# Reshaping a minibinder for a Paraburkholderia sigma factor domain protein

The target is a Paraburkholderia protein annotated as containing an RNA polymerase sigma factor 70 region 4 type 2 domain. The site is a largely helical surface near its N-terminus, mixing hydrophobic and charged side chains.

Target sequence: MINQDSIAGIESLPRIWAFALRLTEQERDAERLVVQACRRFSAGDLSRGASRCLRPLHRFFSIMATLWLEEGYAQRYAQLRPLGGDCACAPGDSRERPATECIHCLLRHAVASLPDSQRVPMLLVLVEGLSYAEAGDVLGISKNEVAEIVAQGRAKVAGMLSKHRQYSGAWQSELC

Starting binder, 70 residues: MSKLEDYGGKVIEKLIINVIKANLDMGYTPEEIMKASEENIKDKKYLEYVKEIQDEYVKELKKSKKGKKK

Computed backbone of the complex, before any changes:
Amino acid sequence: MINQDSIAGIESLPRIWAFALRLTEQERDAERLVVQACRRFSAGDLSRGASRCLRPLHRFFSIMATLWLEEGYAQRYAQLRPLGGDCACAPGDSRERPATECIHCLLRHAVASLPDSQRVPMLLVLVEGLSYAEAGDVLGISKNEVAEIVAQGRAKVAGMLSKHRQYSGAWQSELC
Amino acid sequence: MSKLEDYGGKVIEKLIINVIKANLDMGYTPEEIMKASEENIKDKKYLEYVKEIQDEYVKELKKSKKGKKK
Repeated sequence: MINQDSIAGIESLPRIWAFALRLTEQERDAERLVVQACRRFSAGDLSRGASRCLRPLHRFFSIMATLWLEEGYAQRYAQLRPLGGDCACAPGDSRERPATECIHCLLRHAVASLPDSQRVPMLLVLVEGLSYAEAGDVLGISKNEVAEIVAQGRAKVAGMLSKHRQYSGAWQSELC
Repeated sequence: MSKLEDYGGKVIEKLIINVIKANLDMGYTPEEIMKASEENIKDKKYLEYVKEIQDEYVKELKKSKKGKKK
């Protein structure tokens, strides 16, 4: 019988790619990360967190997070992530607004500016929609540790956004 | 709609082909791989995309084998 985990990997590739792109913010680096994660997944070389994850998608997140945080991938690809340029969030109607005036661009930049130890749990919970328990499994830590890290990350994001008080209420009405 | 179809286009296609190739190299037939894909992939549009990629890849492999007549 065929290995269903390898076919389940095909099902998850769009989500796996999206997460890798959020981590690296460059397509070439995201491709390298995904290829290495697929190799680890196929070889059964699971991170500590991946062995706790029942869903193949979460095993891939765990392998990628381990590569990023613990195996030097962040240092290889770490770059300054300046907020700049025009906002490209609005579908079909940009209005050529600066990124500094768009709440989605501001949020993305603020999260991207976090230390990786906070940024990765924030991406898992806020972007990928994992519960604290699920993110804890991915990262190999307790759900309470995830909750504390996310709280710290949210506090930093709130501080970064405080100079844009006119957008403080827009947090609840964000477009995605 | 278009988001799902354009999601990572060439990179996703390349990764799908790599997984299909790995299963063929392990000795699974294209029919076995397709059946497993049908059982595991829930999104029907994505499943159709995967099927097209597999059919094209298998077709290319058959052309390559015929072109290597000894």

The binder's first helix lies against target I10, L13, W17 and E31, while its other two helices and its loops reach target I2, I7, I10 and P14. All structures and binding outcomes here are computed, not measured.

## N40Q

Does N40Q enhance predicted affinity over the starting design? No, it is comparable. In helix 2, N40 packs against target I7. The longer glutamine instead reaches target Q4, A8 and E11, hydrogen bonding to the backbone of the first two. However, the pose shifts and binder N23 loses its hydrogen bond to target S6, which may cancel any gain.

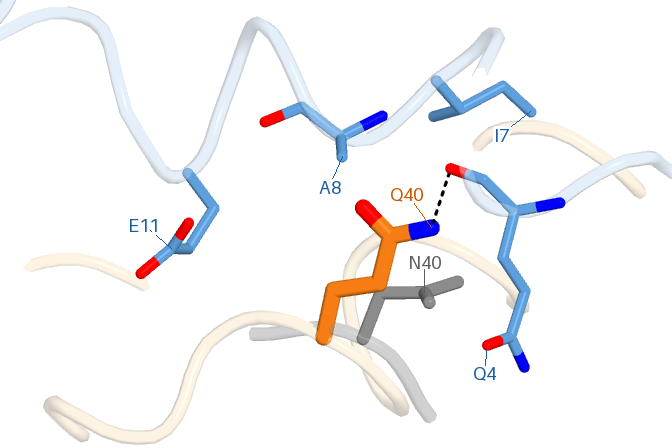
N40Q near target Q4, I7, A8 and E11, with the old side chain gray, the new one orange and target residues blue. In every panel, a dashed line is a polar contact in that particular model; the text follows the consensus of the predictions, so the two can differ.

## I16N + N40R

Does I16N + N40R leave predicted affinity intact? No, it drops, and no reliable pose emerges. Binder I16 normally rests on target I10 and L13, so a polar asparagine plausibly suits that greasy spot poorly. The bulky arginine may also contribute.

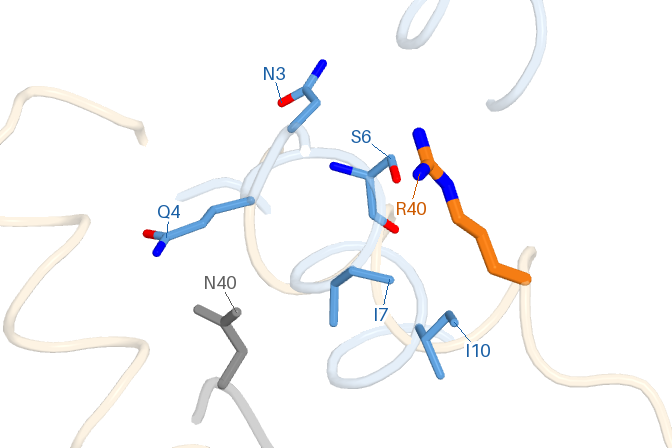
N40R laid onto the earlier pose, near target Q4, S6 and I7.

## I33Y + I41R

Would I33Y + I41R be expected to raise or lower binding? Lower it, most likely. Binder I33 contacts target I2, and the loop residue I41 contacts target I10 and E11. The variant's placement is uncertain, but either larger, more polar replacement could disturb this packing.

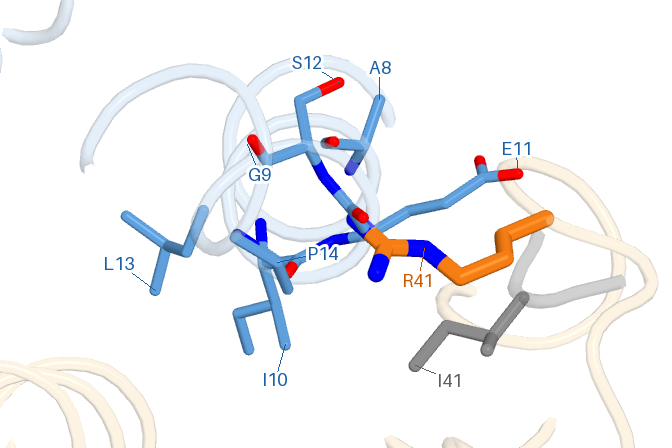
I41R laid onto the earlier pose, near target I10, E11 and P14.

## Y28H + N40H

Would you keep Y28H + N40H or drop it? Either way; predicted binding hardly shifts. In the loop, H28 reproduces the tyrosine's contacts with target M1 and I2. H40 retains target I7 and adds a hydrogen bond to target Q4, without evident benefit. The starting design remains the current lead.

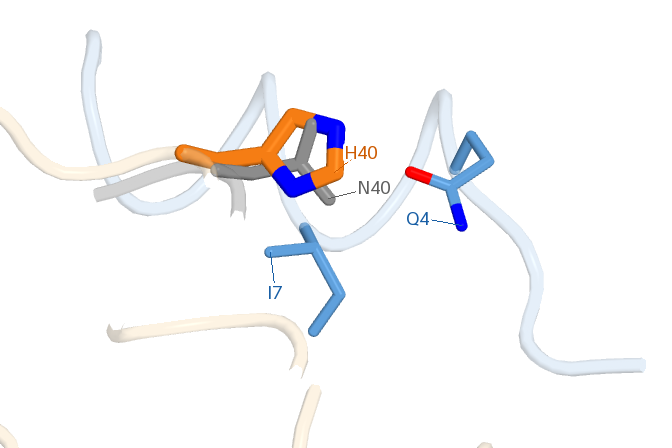
N40H beside target Q4 and I7.

## I12L

Does I12L show enhanced predicted affinity over the current lead? No, it is comparable. In helix 1, I12 touches target L13 and W17. Leucine is similarly sized and hydrophobic, but its pose is too uncertain to say whether those contacts survive.

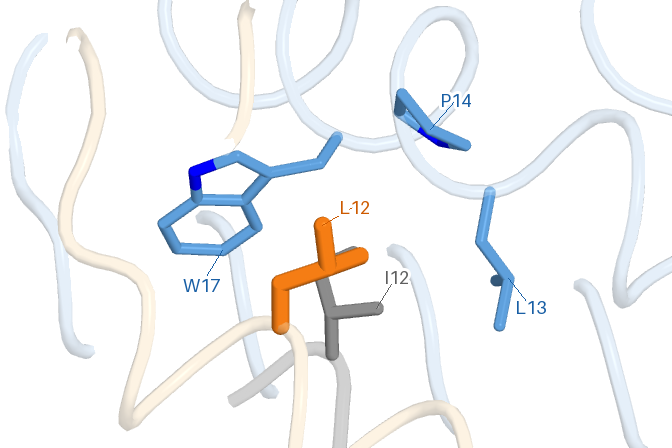
I12L beside target L13, P14 and W17.

## E32G

Does E32G leave modelled affinity intact? Yes, it does. In helix 2, E32 only grazes target I2, so removing its side chain appears to cost little. Binder Y28 picks up a contact with target N3.

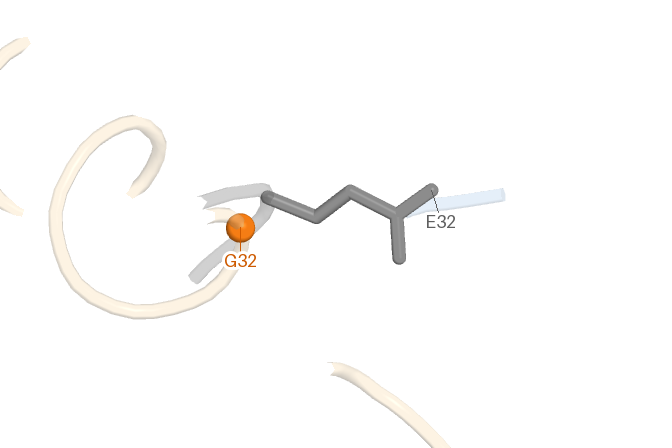
E32G, with no target residue close enough to be drawn.

## V11I + A22I

Would V11I + A22I be expected to raise or lower binding? Raise it, most likely, making this the current lead. In helix 1, A22 has no lasting target contact, whereas I22 reaches target C38 and R39. Binder M26 also meets target S42. Position 11 keeps target W17 but loses E31, and binder I12 loses target L13. The wider hydrophobic footprint is a plausible explanation, though neither substitution is tested alone.

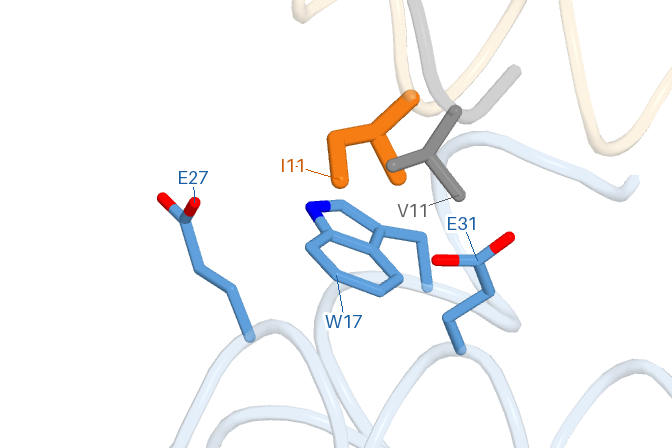
V11I beside target W17, E27 and E31.

## E32Y

Would you keep E32Y or drop it? Either way; predicted binding stays put, as does the current lead. Where glutamate skims target I2, tyrosine packs against it and hydrogen bonds to the backbone of target N3. With glycine also neutral, this position seems to matter little.

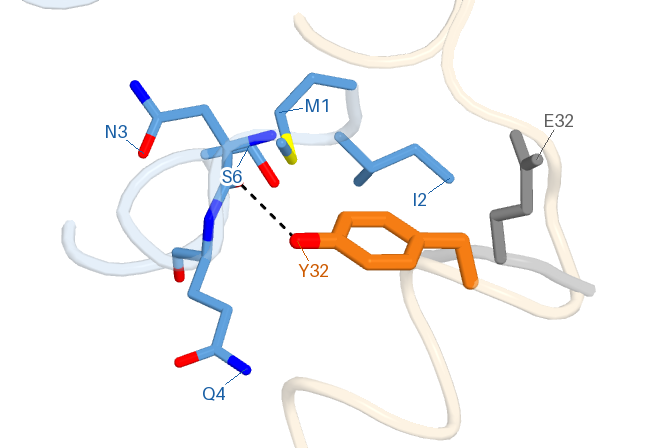
E32Y near target M1, I2 and N3.

## G8K + I12M

Does G8K + I12M enhance predicted affinity? Yes, and both substitutions join the current lead. Flexible M12 touches target L13 and W17, where isoleucine has been reaching only W17. Position 8 has no stable target contact before or after, though lysine may steady helix 1 better than glycine. Either could outweigh the packing lost between binder K14 and target E31, and binder V19 and target C38.

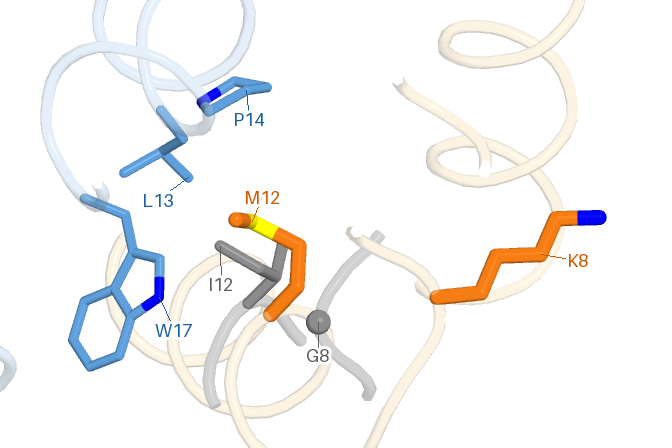
I12M and G8K, with target L13, P14 and W17.

## Y7K + I41L

Does Y7K + I41L leave predicted affinity intact? No, it falls sharply. Binder Y7 only brushes target P14, while K7 forms a salt bridge with target E27. Binder L41 touches target E11 just as isoleucine does. These contacts do not explain the loss, but they show that a new salt bridge guarantees nothing.

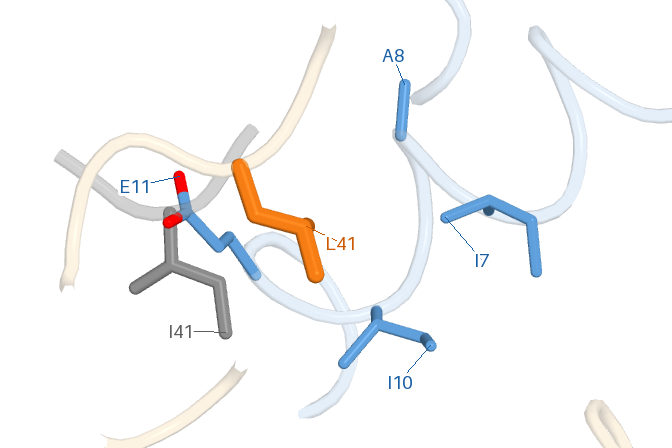
I41L near target I7, I10 and E11.

## K14R

Would K14R be expected to raise or lower binding? Raise it, most likely, so it enters the current lead. Both side chains form a salt bridge from helix 1 to target E31. Arginine's flat guanidinium group can engage both carboxylate oxygens, which may make the same pairing more favorable.

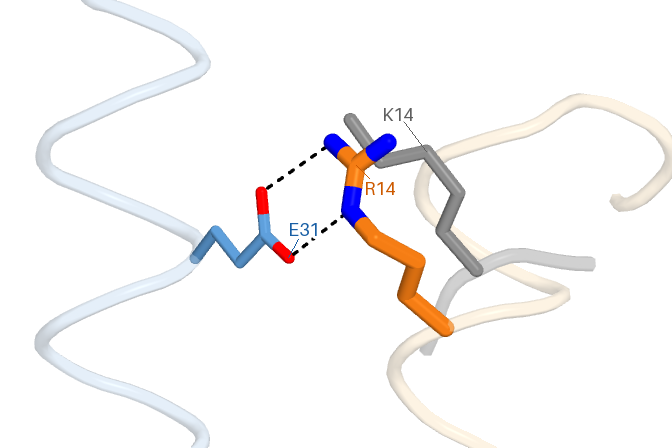
K14R beside target E31.

## Y28F + K45E

Would you keep Y28F + K45E or drop it? Either way; modelled binding is about the same, and the current lead stands. Binder F28 retains target I7 but gives up target I2 and tyrosine's hydrogen bond to the target N3 backbone, so these look dispensable. Position 45, in helix 3, makes no lasting target contact with either charge.

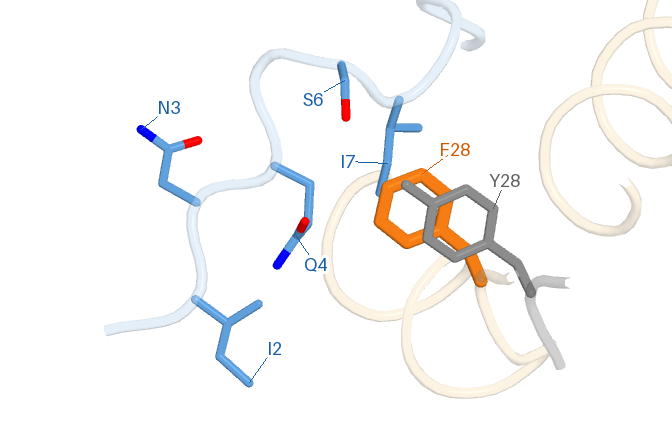
Y28F near target I2, N3 and I7.

## E5K + I20M

Does E5K + I20M enhance predicted affinity? No, it is comparable. Position 5 stays clear of the target, and M20 loses isoleucine's faint contact with target I10. Elsewhere, binder Y46 gains target E11 while binder I16 loses target L13, perhaps an even trade.

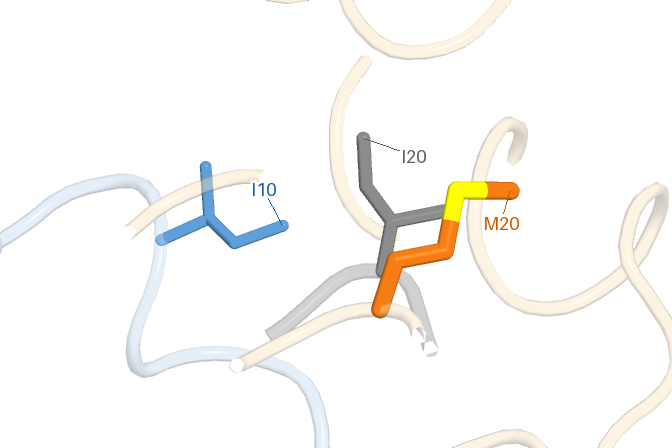
I20M beside target I10.

## L15A

Does L15A leave predicted affinity intact? No, it drops steeply, with no dependable pose. In the middle of helix 1, L15 nestles against target L13, W17 and V34. Alanine's lone methyl group probably cannot fill that hydrophobic space.

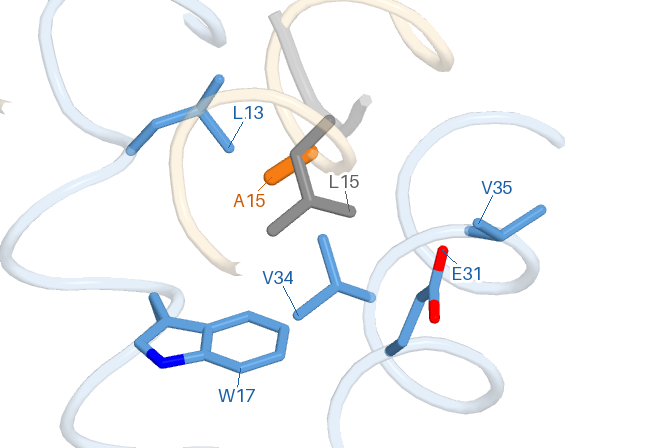
L15A among target L13, W17, E31, V34 and V35.

## L15Y + N40K

Would L15Y + N40K be expected to raise or lower binding? Lower it, and by a lot. The variant cannot be placed confidently. Tyrosine may be too bulky for leucine's niche between target L13, W17 and V34, which, together with the alanine result, suggests a tight size preference. However, K40 replaces an asparagine now touching target E11 and could share the blame.

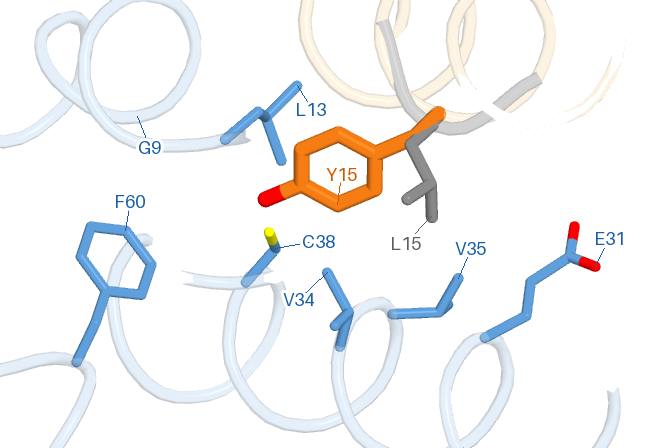
L15Y laid onto the earlier pose, near target L13, V34 and C38.

## V19P + E39Q

Would you keep V19P + E39Q or drop it? Drop it; predicted binding suffers badly, and no clear pose remains. Binder V19 sits against target I10 and L13, while binder E39 hardly reaches target Q4. Proline is the likelier cause, since it lacks a backbone hydrogen bond donor and could kink helix 1.

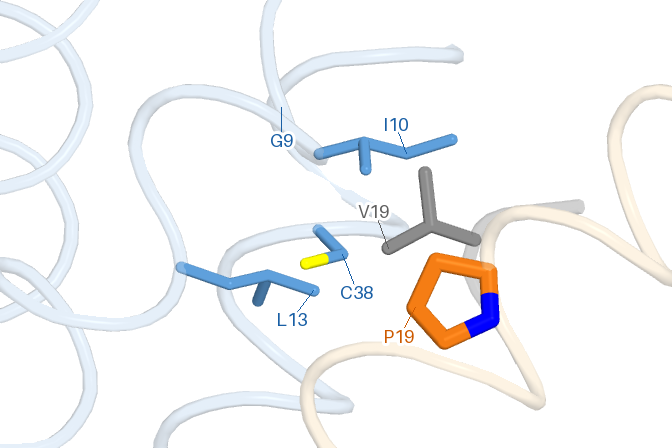
V19P laid onto the earlier pose, near target G9, I10, L13 and C38.

## I11E + V19Y

Does I11E + V19Y enhance predicted affinity? No, it is diminished. Binder I11 by now contacts target W17, E27 and E31; glutamate keeps only W17 and may be repelled by the two acids. Binder Y19 hydrogen bonds to the backbone of target S6 and G9 and touches target I7, I10 and C38. Yet binder positions 15, 16 and 19 all lose target L13, hinting that the ring displaces the helix.

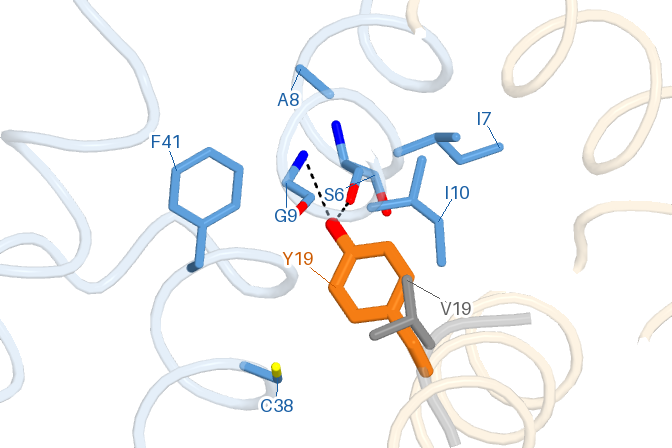
V19Y near target S6, G9, I10 and C38.

## E5K + V19A

Does E5K + V19A leave predicted affinity intact? No, it actually increases, and both substitutions are kept. Binder A19 retains target I10 and gives up L13, while binder N23 gains a hydrogen bond to the target S6 backbone and binder A36 meets target I2. The smaller, helix-friendly alanine may let the surfaces settle closer. K5 again makes no stable contact, but its contribution cannot be excluded.

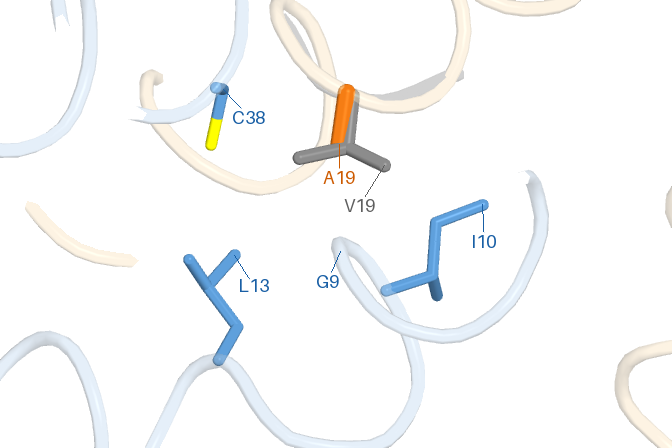
V19A near target G9, I10, L13 and C38.

## What this target wants

The best design carries E5K + G8K + V11I + I12M + K14R + V19A + A22I, all in helix 1. It is predicted to bind far better than the start, with a confidently modelled interface.

Final binder: MSKLKDYKGKIMERLIINAIKINLDMGYTPEEIMKASEENIKDKKYLEYVKEIQDEYVKELKKSKKGKKK

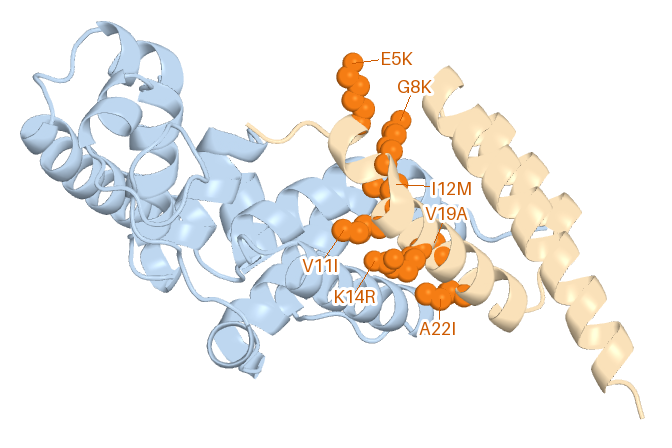
The final complex, with the target pale blue, the binder pale orange and the changed side chains as orange spheres.

The predictions favor a hydrophobic face on helix 1. Binder L15 anchors it against target L13, W17 and V34, flanked by I11, M12 and I16. Arginine at binder position 14 pairs with target E31. A small residue at 19 and an isoleucine at 22, facing target I10 and C38 respectively, also appear helpful, although each arrives with another substitution.

Around that face, binder N23 and Y46 hydrogen bond to the target backbone, and A36, I41 and V50 supply packing. Binder positions 28, 32 and 40 tolerate some variety without predicted gain.

The predictions argue most clearly against shrinking binder L15. Paired substitutions also caution against tyrosine at 15, proline or a large ring at 19, polar or acidic residues at 16 and 11, and disturbing binder Y7, I33 or I41.